A minibinder against the Bacteroidales WbuC cupin protein

The most distinctive residue of the site was a histidine, set in a loop near a second histidine and a glutamate. It belonged to the target, a cupin fold metalloprotein WbuC cupin domain-containing protein from Bacteroidales.

Target sequence: MKLDKQLFDLVAKLAAESPRLRMNYDLRDSEEEDGQRMLNVLLPGTKSAIHRHTDTSEVVVCIYGSAIERFYDDEGKETEMVVMTAGSKCPGVVVEQGRYHSLEATNETGVIFEAKAHKYHPIKTEDVLDK

Starting minibinder, 70 residues: QLLEAYGFSISSAEYLEMFKAYVEVDRGADFDDLSDEERRRLFEQFLRKLEEMLERDAEYDSSSDAYFGV

Every structure was predicted, and every effect was computed from the modelled interface rather than measured. Initially, the binder's second and third helices lay against the target's N-terminal helix and a nearby strand, while its tail reached that histidine, H51. Each variant was built on and compared with the reference, the best design so far. Mutated positions are always the binder's.

F to Y at position 8, V to S at position 25 and A to D at position 66 together improved predicted binding. Binder Y8 kept the ring against target L14, E17 and M23. In helix 2, serine exchanged valine's packing on target M1, Q6 and L7 for hydrogen bonds to K2 and D4, plausibly suiting that polar loop. In the tail, position 66 moved from target H51 to R20 and R22, a basic patch compatible with aspartate. No mutation could be credited alone, and all three entered the reference.

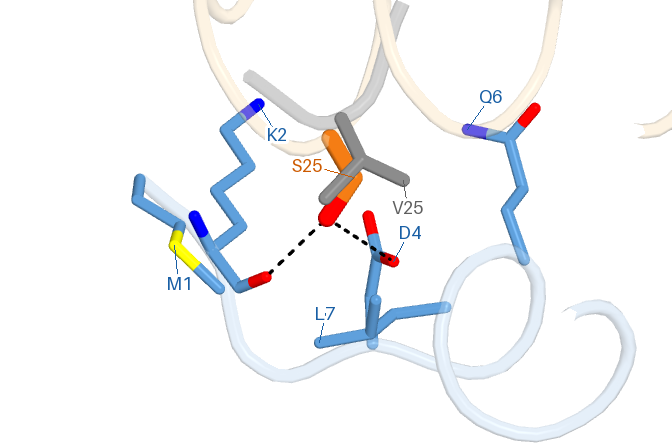
V to S at position 25, with the old side chain gray, the new one orange, and target M1, K2, D4, Q6 and L7 blue. Here and below, any dashes link polar atoms that lie close in one sampled model; the discussion ignores those that don't recur across predictions.

D to Y at position 66 seemed to leave predicted affinity intact. A backbone hydrogen bond to target R22 and packing on R20 gave way to a glancing approach to P122 and I123. Aspartate therefore looked dispensable, although the reference kept it.

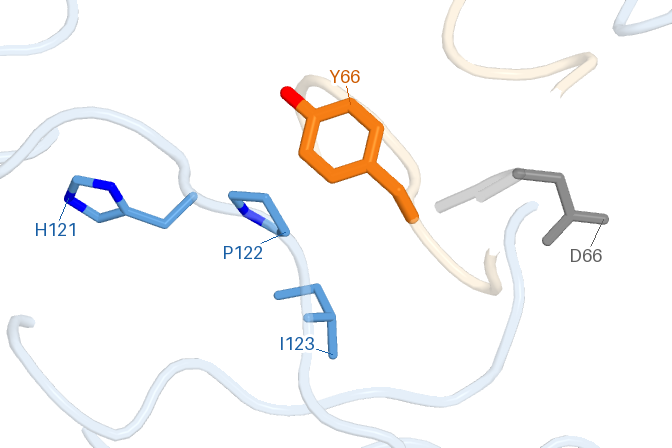
D to Y at position 66 near target H121, P122 and I123, with the old binder laid onto the new pose.

In predicted binding, the variant with E to N at position 24 was greatly improved, and it became the reference. Both side chains only grazed the target from helix 2, so direct contacts did not explain the gain. Removing the charge may have helped the helix settle: binder S25 gained a hydrogen bond to target Q6 while losing one to K2, binder D26 bonded to target Y25, and binder E14 met target K13.

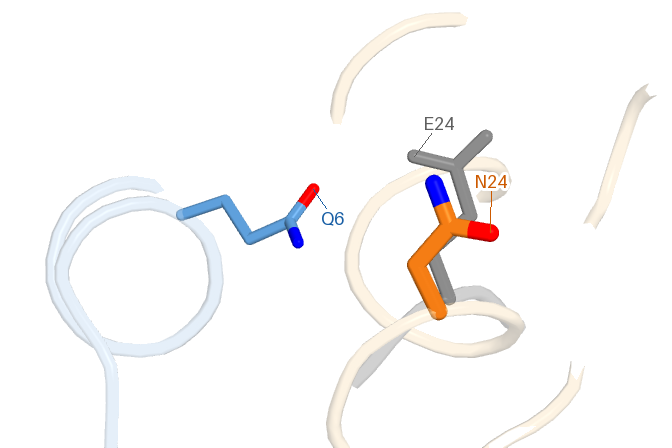
E to N at position 24 beside target Q6.

With E to D at position 52, Y to T at position 60 and D to Y at position 66 swapped in, the design was predicted to bind much like the reference, which stayed. In helix 3, the shorter acid still faced the like charge of target E31, and position 60 moved from target Y120 to R20. Position 66 traded a backbone bond with target R22 for one with I123.

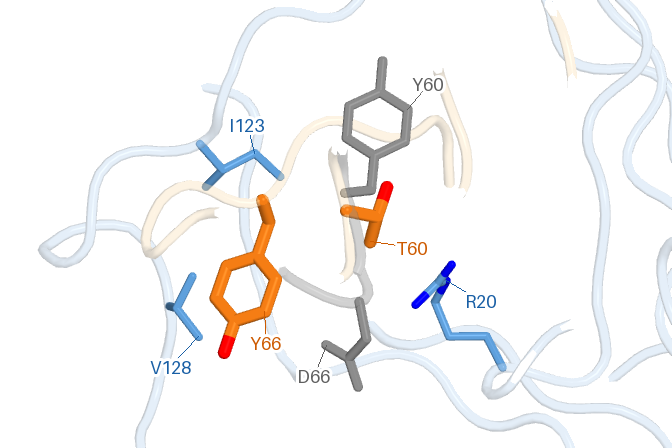
D to Y at position 66 and Y to T at position 60 near target R20, I123 and V128, with the old binder laid onto the new pose.

Comparing S to Y at position 25, D to I at position 26 and E to R at position 52 with the reference gave the reference a large predicted advantage. Arginine formed a salt bridge with target E31, and isoleucine lay against target M1, L7 and L10. However, helix 2 lost hydrogen bonds to target K2, D4, Q6 and Y25, and the pose shifted. The new contacts apparently could not replace that polar network.

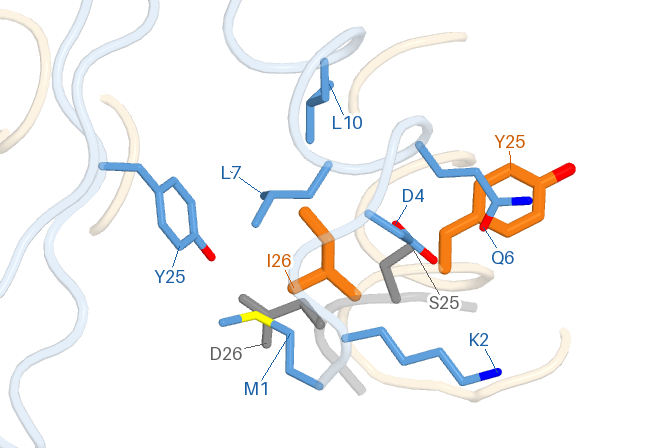
D to I at position 26 and S to Y at position 25 among target M1, K2, D4, Q6, L7, L10 and Y25.

K to Y at position 20, D to E at position 65 and G to A at position 69 greatly weakened predicted binding and were dropped. Position 20, in helix 2, lost its faint contact with target Q6, while the longer acid reached target P122. Alanine lacked glycine's backbone bond to target N40. The cost could not be assigned to any one change.

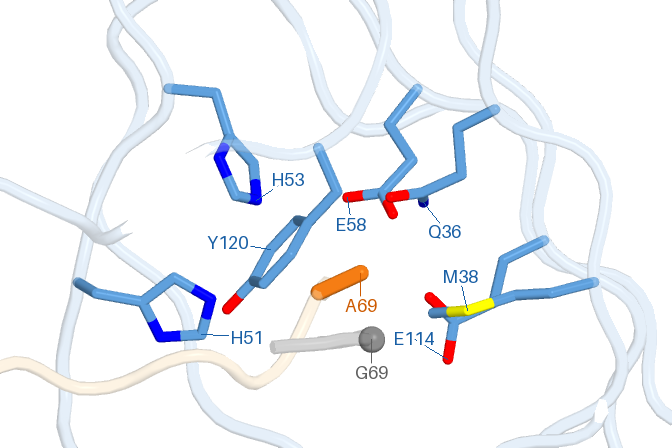
G to A at position 69 amid target Q36, M38, H51, H53, E58, E114 and Y120.

K to Q at position 20 seemed to diminish predicted affinity sharply, so lysine stayed. It had only brushed target Q6, and glutamine found no lasting partner, too small a difference to explain the result. Binder E14, A21 and S25 also lost contacts, suggesting that lysine helped position helix 2 indirectly.

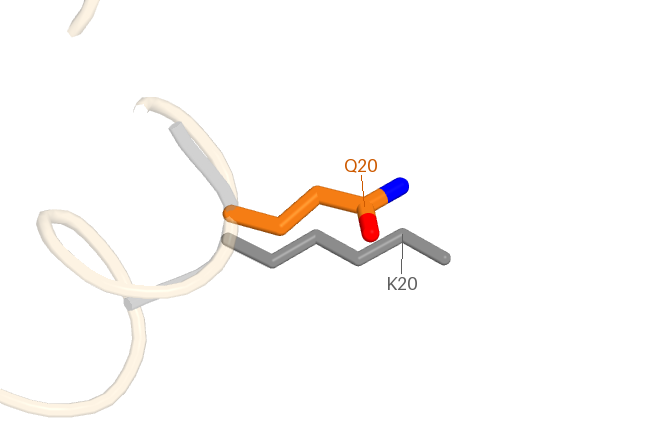
K to Q at position 20, with no target residue close enough to draw.

As for modelled binding, the variant with M to W at position 18, A to N at position 21 and Y to T at position 60 was severely impaired and was set aside. Tryptophan kept methionine's partners, target L10, K13 and L14, but asparagine lost alanine's contact with L10. Threonine again moved from target Y120 to R20. Extra bulk or polarity may have disturbed the fit between helices.

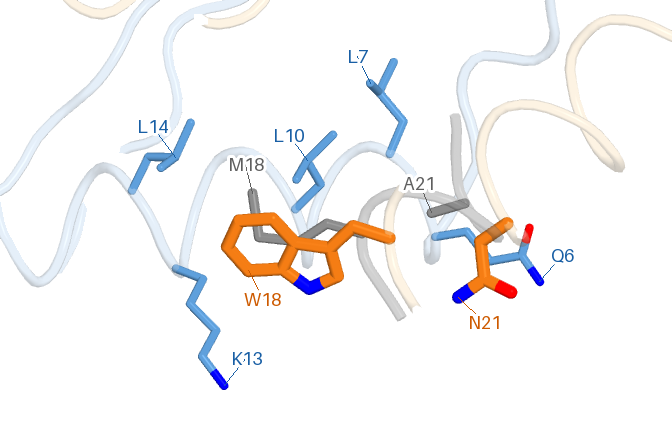
M to W at position 18 and A to N at position 21 against target Q6, L7, L10, K13 and L14.

Swapping in A to L at position 21, D to E at position 66 and G to A at position 69 gave a much weaker predicted binder, also discarded. Leucine kept target Q6 and L10 and added D9, an awkward neighbor for a hydrocarbon. The tail lost backbone bonds to target R22 and N40, so either region could have been responsible.

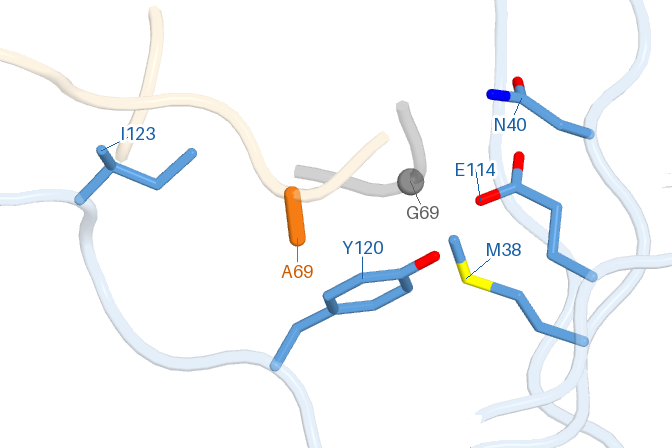
G to A at position 69 near target M38, N40, E114, Y120 and I123.

Set against the reference, E to T at position 52, Y to H at position 60 and Y to F at position 67 produced a predicted tie and were not kept. Threonine removed a like charge near target E31, and histidine retained target Y120 while adding R20. Phenylalanine preserved the packing against target A49, H51, I123 and V128, suggesting that the ring mattered more than its hydroxyl.

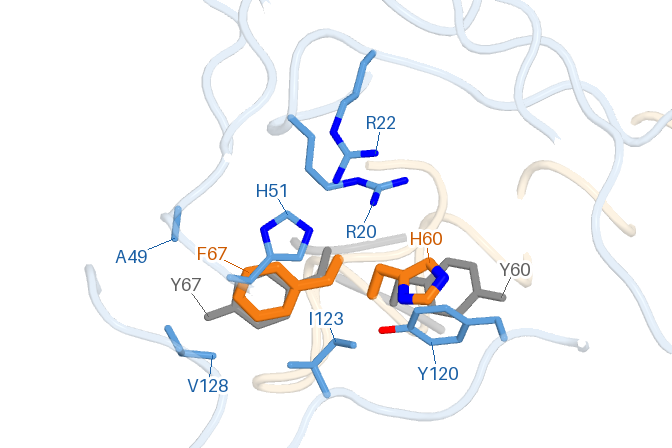
Y to F at position 67 and Y to H at position 60 with target R20, R22, A49, H51, Y120, I123 and V128.

E to S at position 52, F to L at position 68 and G to Y at position 69 had no appreciable effect on predicted binding, leaving the reference in place. Serine hydrogen-bonded to target E31. Leucine gave up most of phenylalanine's contact with target N24, M38 and Y120, but the new tyrosine leaned on Y120, perhaps compensating. Glycine and its bond to target N40 thus appeared replaceable in this combination.

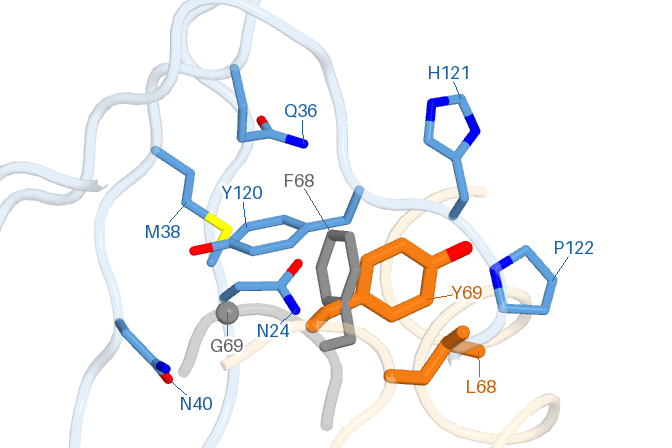
G to Y at position 69 and F to L at position 68 near target N24, M38, N40 and Y120.

M to Y at position 53, F to Y at position 68 and V to Q at position 70 seemed to diminish computed affinity greatly and were rejected. No reliable pose emerged, so new contacts could not be read. Methionine had fitted against target V11, L14, M23 and Y25, phenylalanine against M38 and Y120, and valine against H51 and L103. Larger, more polar replacements may have suited these surfaces poorly.

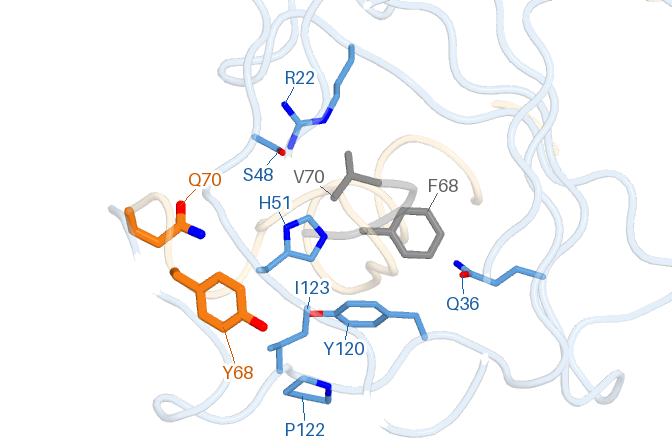
V to Q at position 70 and F to Y at position 68 near target Q36, S48, H51 and Y120, with the variant laid onto the earlier pose.

In expected binding, the variant with N to M at position 24, Y to Q at position 67 and V to I at position 70 was badly impaired and went no further. Methionine rested on target Q6, while glutamine retained only target I123 among the ring's partners. Isoleucine lost target L103 and backbone bonds to H51 and E114, perhaps because space was tight.

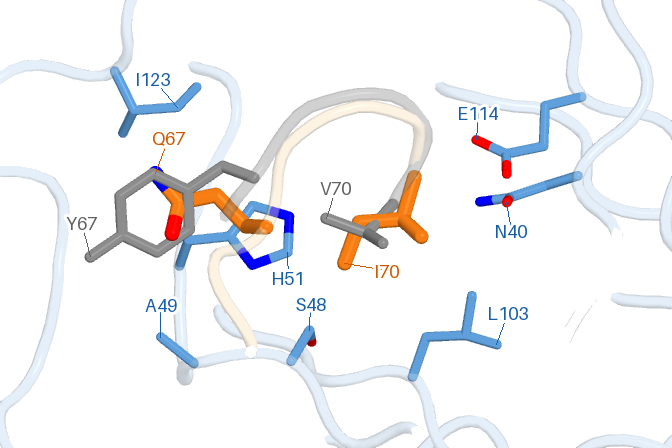
V to I at position 70 and Y to Q at position 67 with target S48, A49, H51, L103, E114 and I123.

With I to T at position 10 swapped in, the design ended up a weaker predicted binder, so isoleucine stayed. This loop residue had lain against target K13, whereas threonine made no stable contact. The smaller, polar side chain probably covered the lysine's hydrocarbon stem less well.

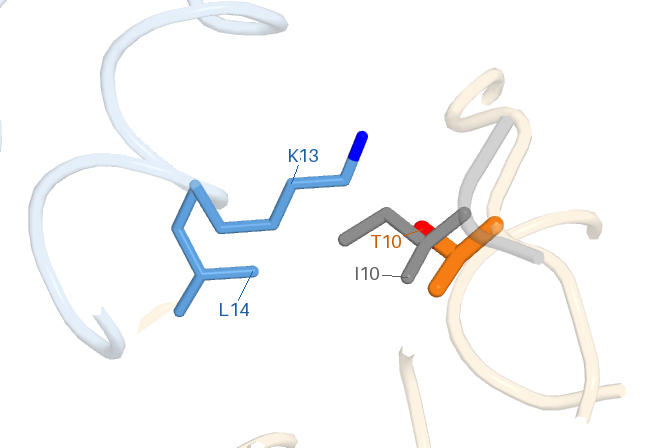
I to T at position 10 beside target K13 and L14.

Comparing S to K at position 9, D to E at position 57 and D to V at position 61 with the reference gave the variant the predicted advantage, and all three were adopted. Lysine kept the loop's backbone bond to target E17. In helix 3, glutamate preserved the salt bridge to target R20 and hydrogen bond to S18, adding packing on S18. Valine settled onto target P19 and R20, which aspartate had only skimmed. Closer packing may have outweighed a lost salt bridge between binder R56 and target D26.

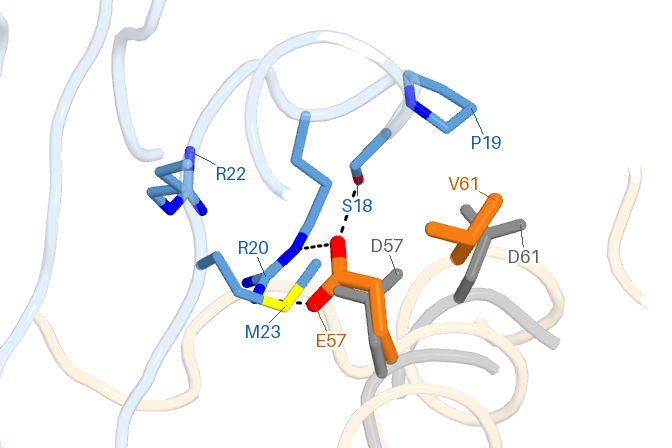
D to E at position 57 and D to V at position 61 against target S18, P19, R20, R22 and M23.

M to A at position 53, E to L at position 57 and V to I at position 70 greatly weakened predicted binding, and the reference stayed. The variant could not be placed reliably on the target, so only the old contacts offered clues. In helix 3, alanine was probably too short to cover target L14, M23 and Y25 as methionine had, and leucine could not reproduce glutamate's hydrogen bond to S18 or salt bridge with R20. Isoleucine may again have fitted poorly where valine had met target H51 and L103, but no single mutation could be blamed.

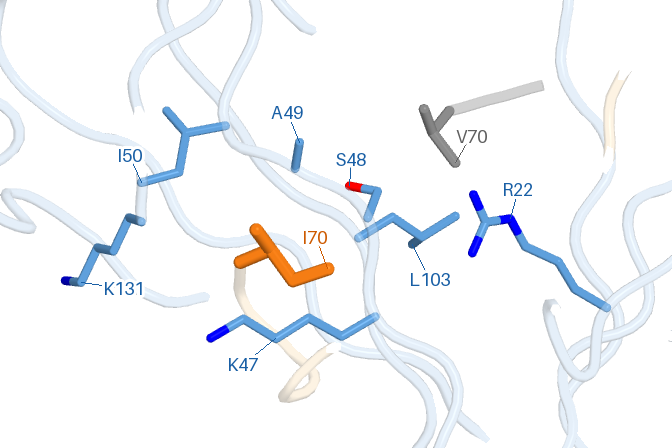
V to I at position 70 near target R22, S48, A49, I50 and L103, with the variant laid onto the earlier pose.

The best design overall was the variant that introduced K9, E57 and V61, predicted to bind far better than the start. It also carried binder Y8, N24, S25 and D66 from earlier variants.

Final sequence: QLLEAYGYKISSAEYLEMFKAYVNSDRGADFDDLSDEERRRLFEQFLRKLEEMLEREAEYVSSSDDYFGV

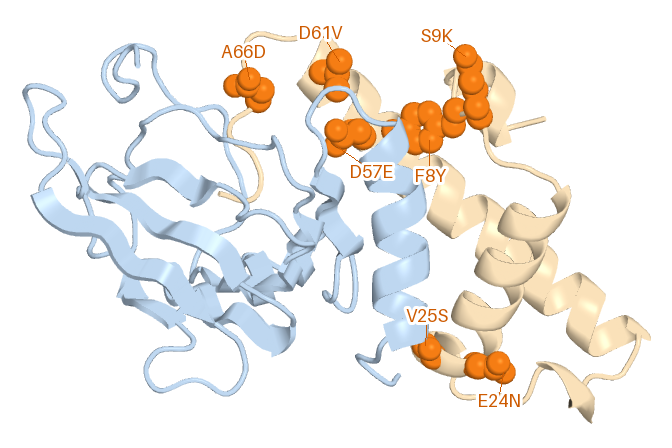
The final complex, with the target pale blue, the binder pale orange, and side chains that differ from the start as orange spheres.

The predictions favored nonpolar cover for target L10, L14 and M23, supplied by binder Y8, M18, A21, L50 and M53, with isoleucine kept at position 10. In helix 2 they favored lysine at 20 and asparagine at 24, apparently acting indirectly, and small hydrogen-bonding residues at 25 and 26. Near target S18 to R20, the preferred combination had glutamate at 57 and valine at 61. The favored tail had an aromatic ring at 67 and valine at 70, whose backbone bonded to target H51, H53 and E114. Binder positions 52, 60 and 66 accepted several side chains. The clearest things to avoid were glutamine at 20 and threonine at 10. Larger residues at 18, 21, 25, 53 and 70, alanine at 53 or 69, and leucine at 57 were also disfavored, though they were only tested alongside other mutations.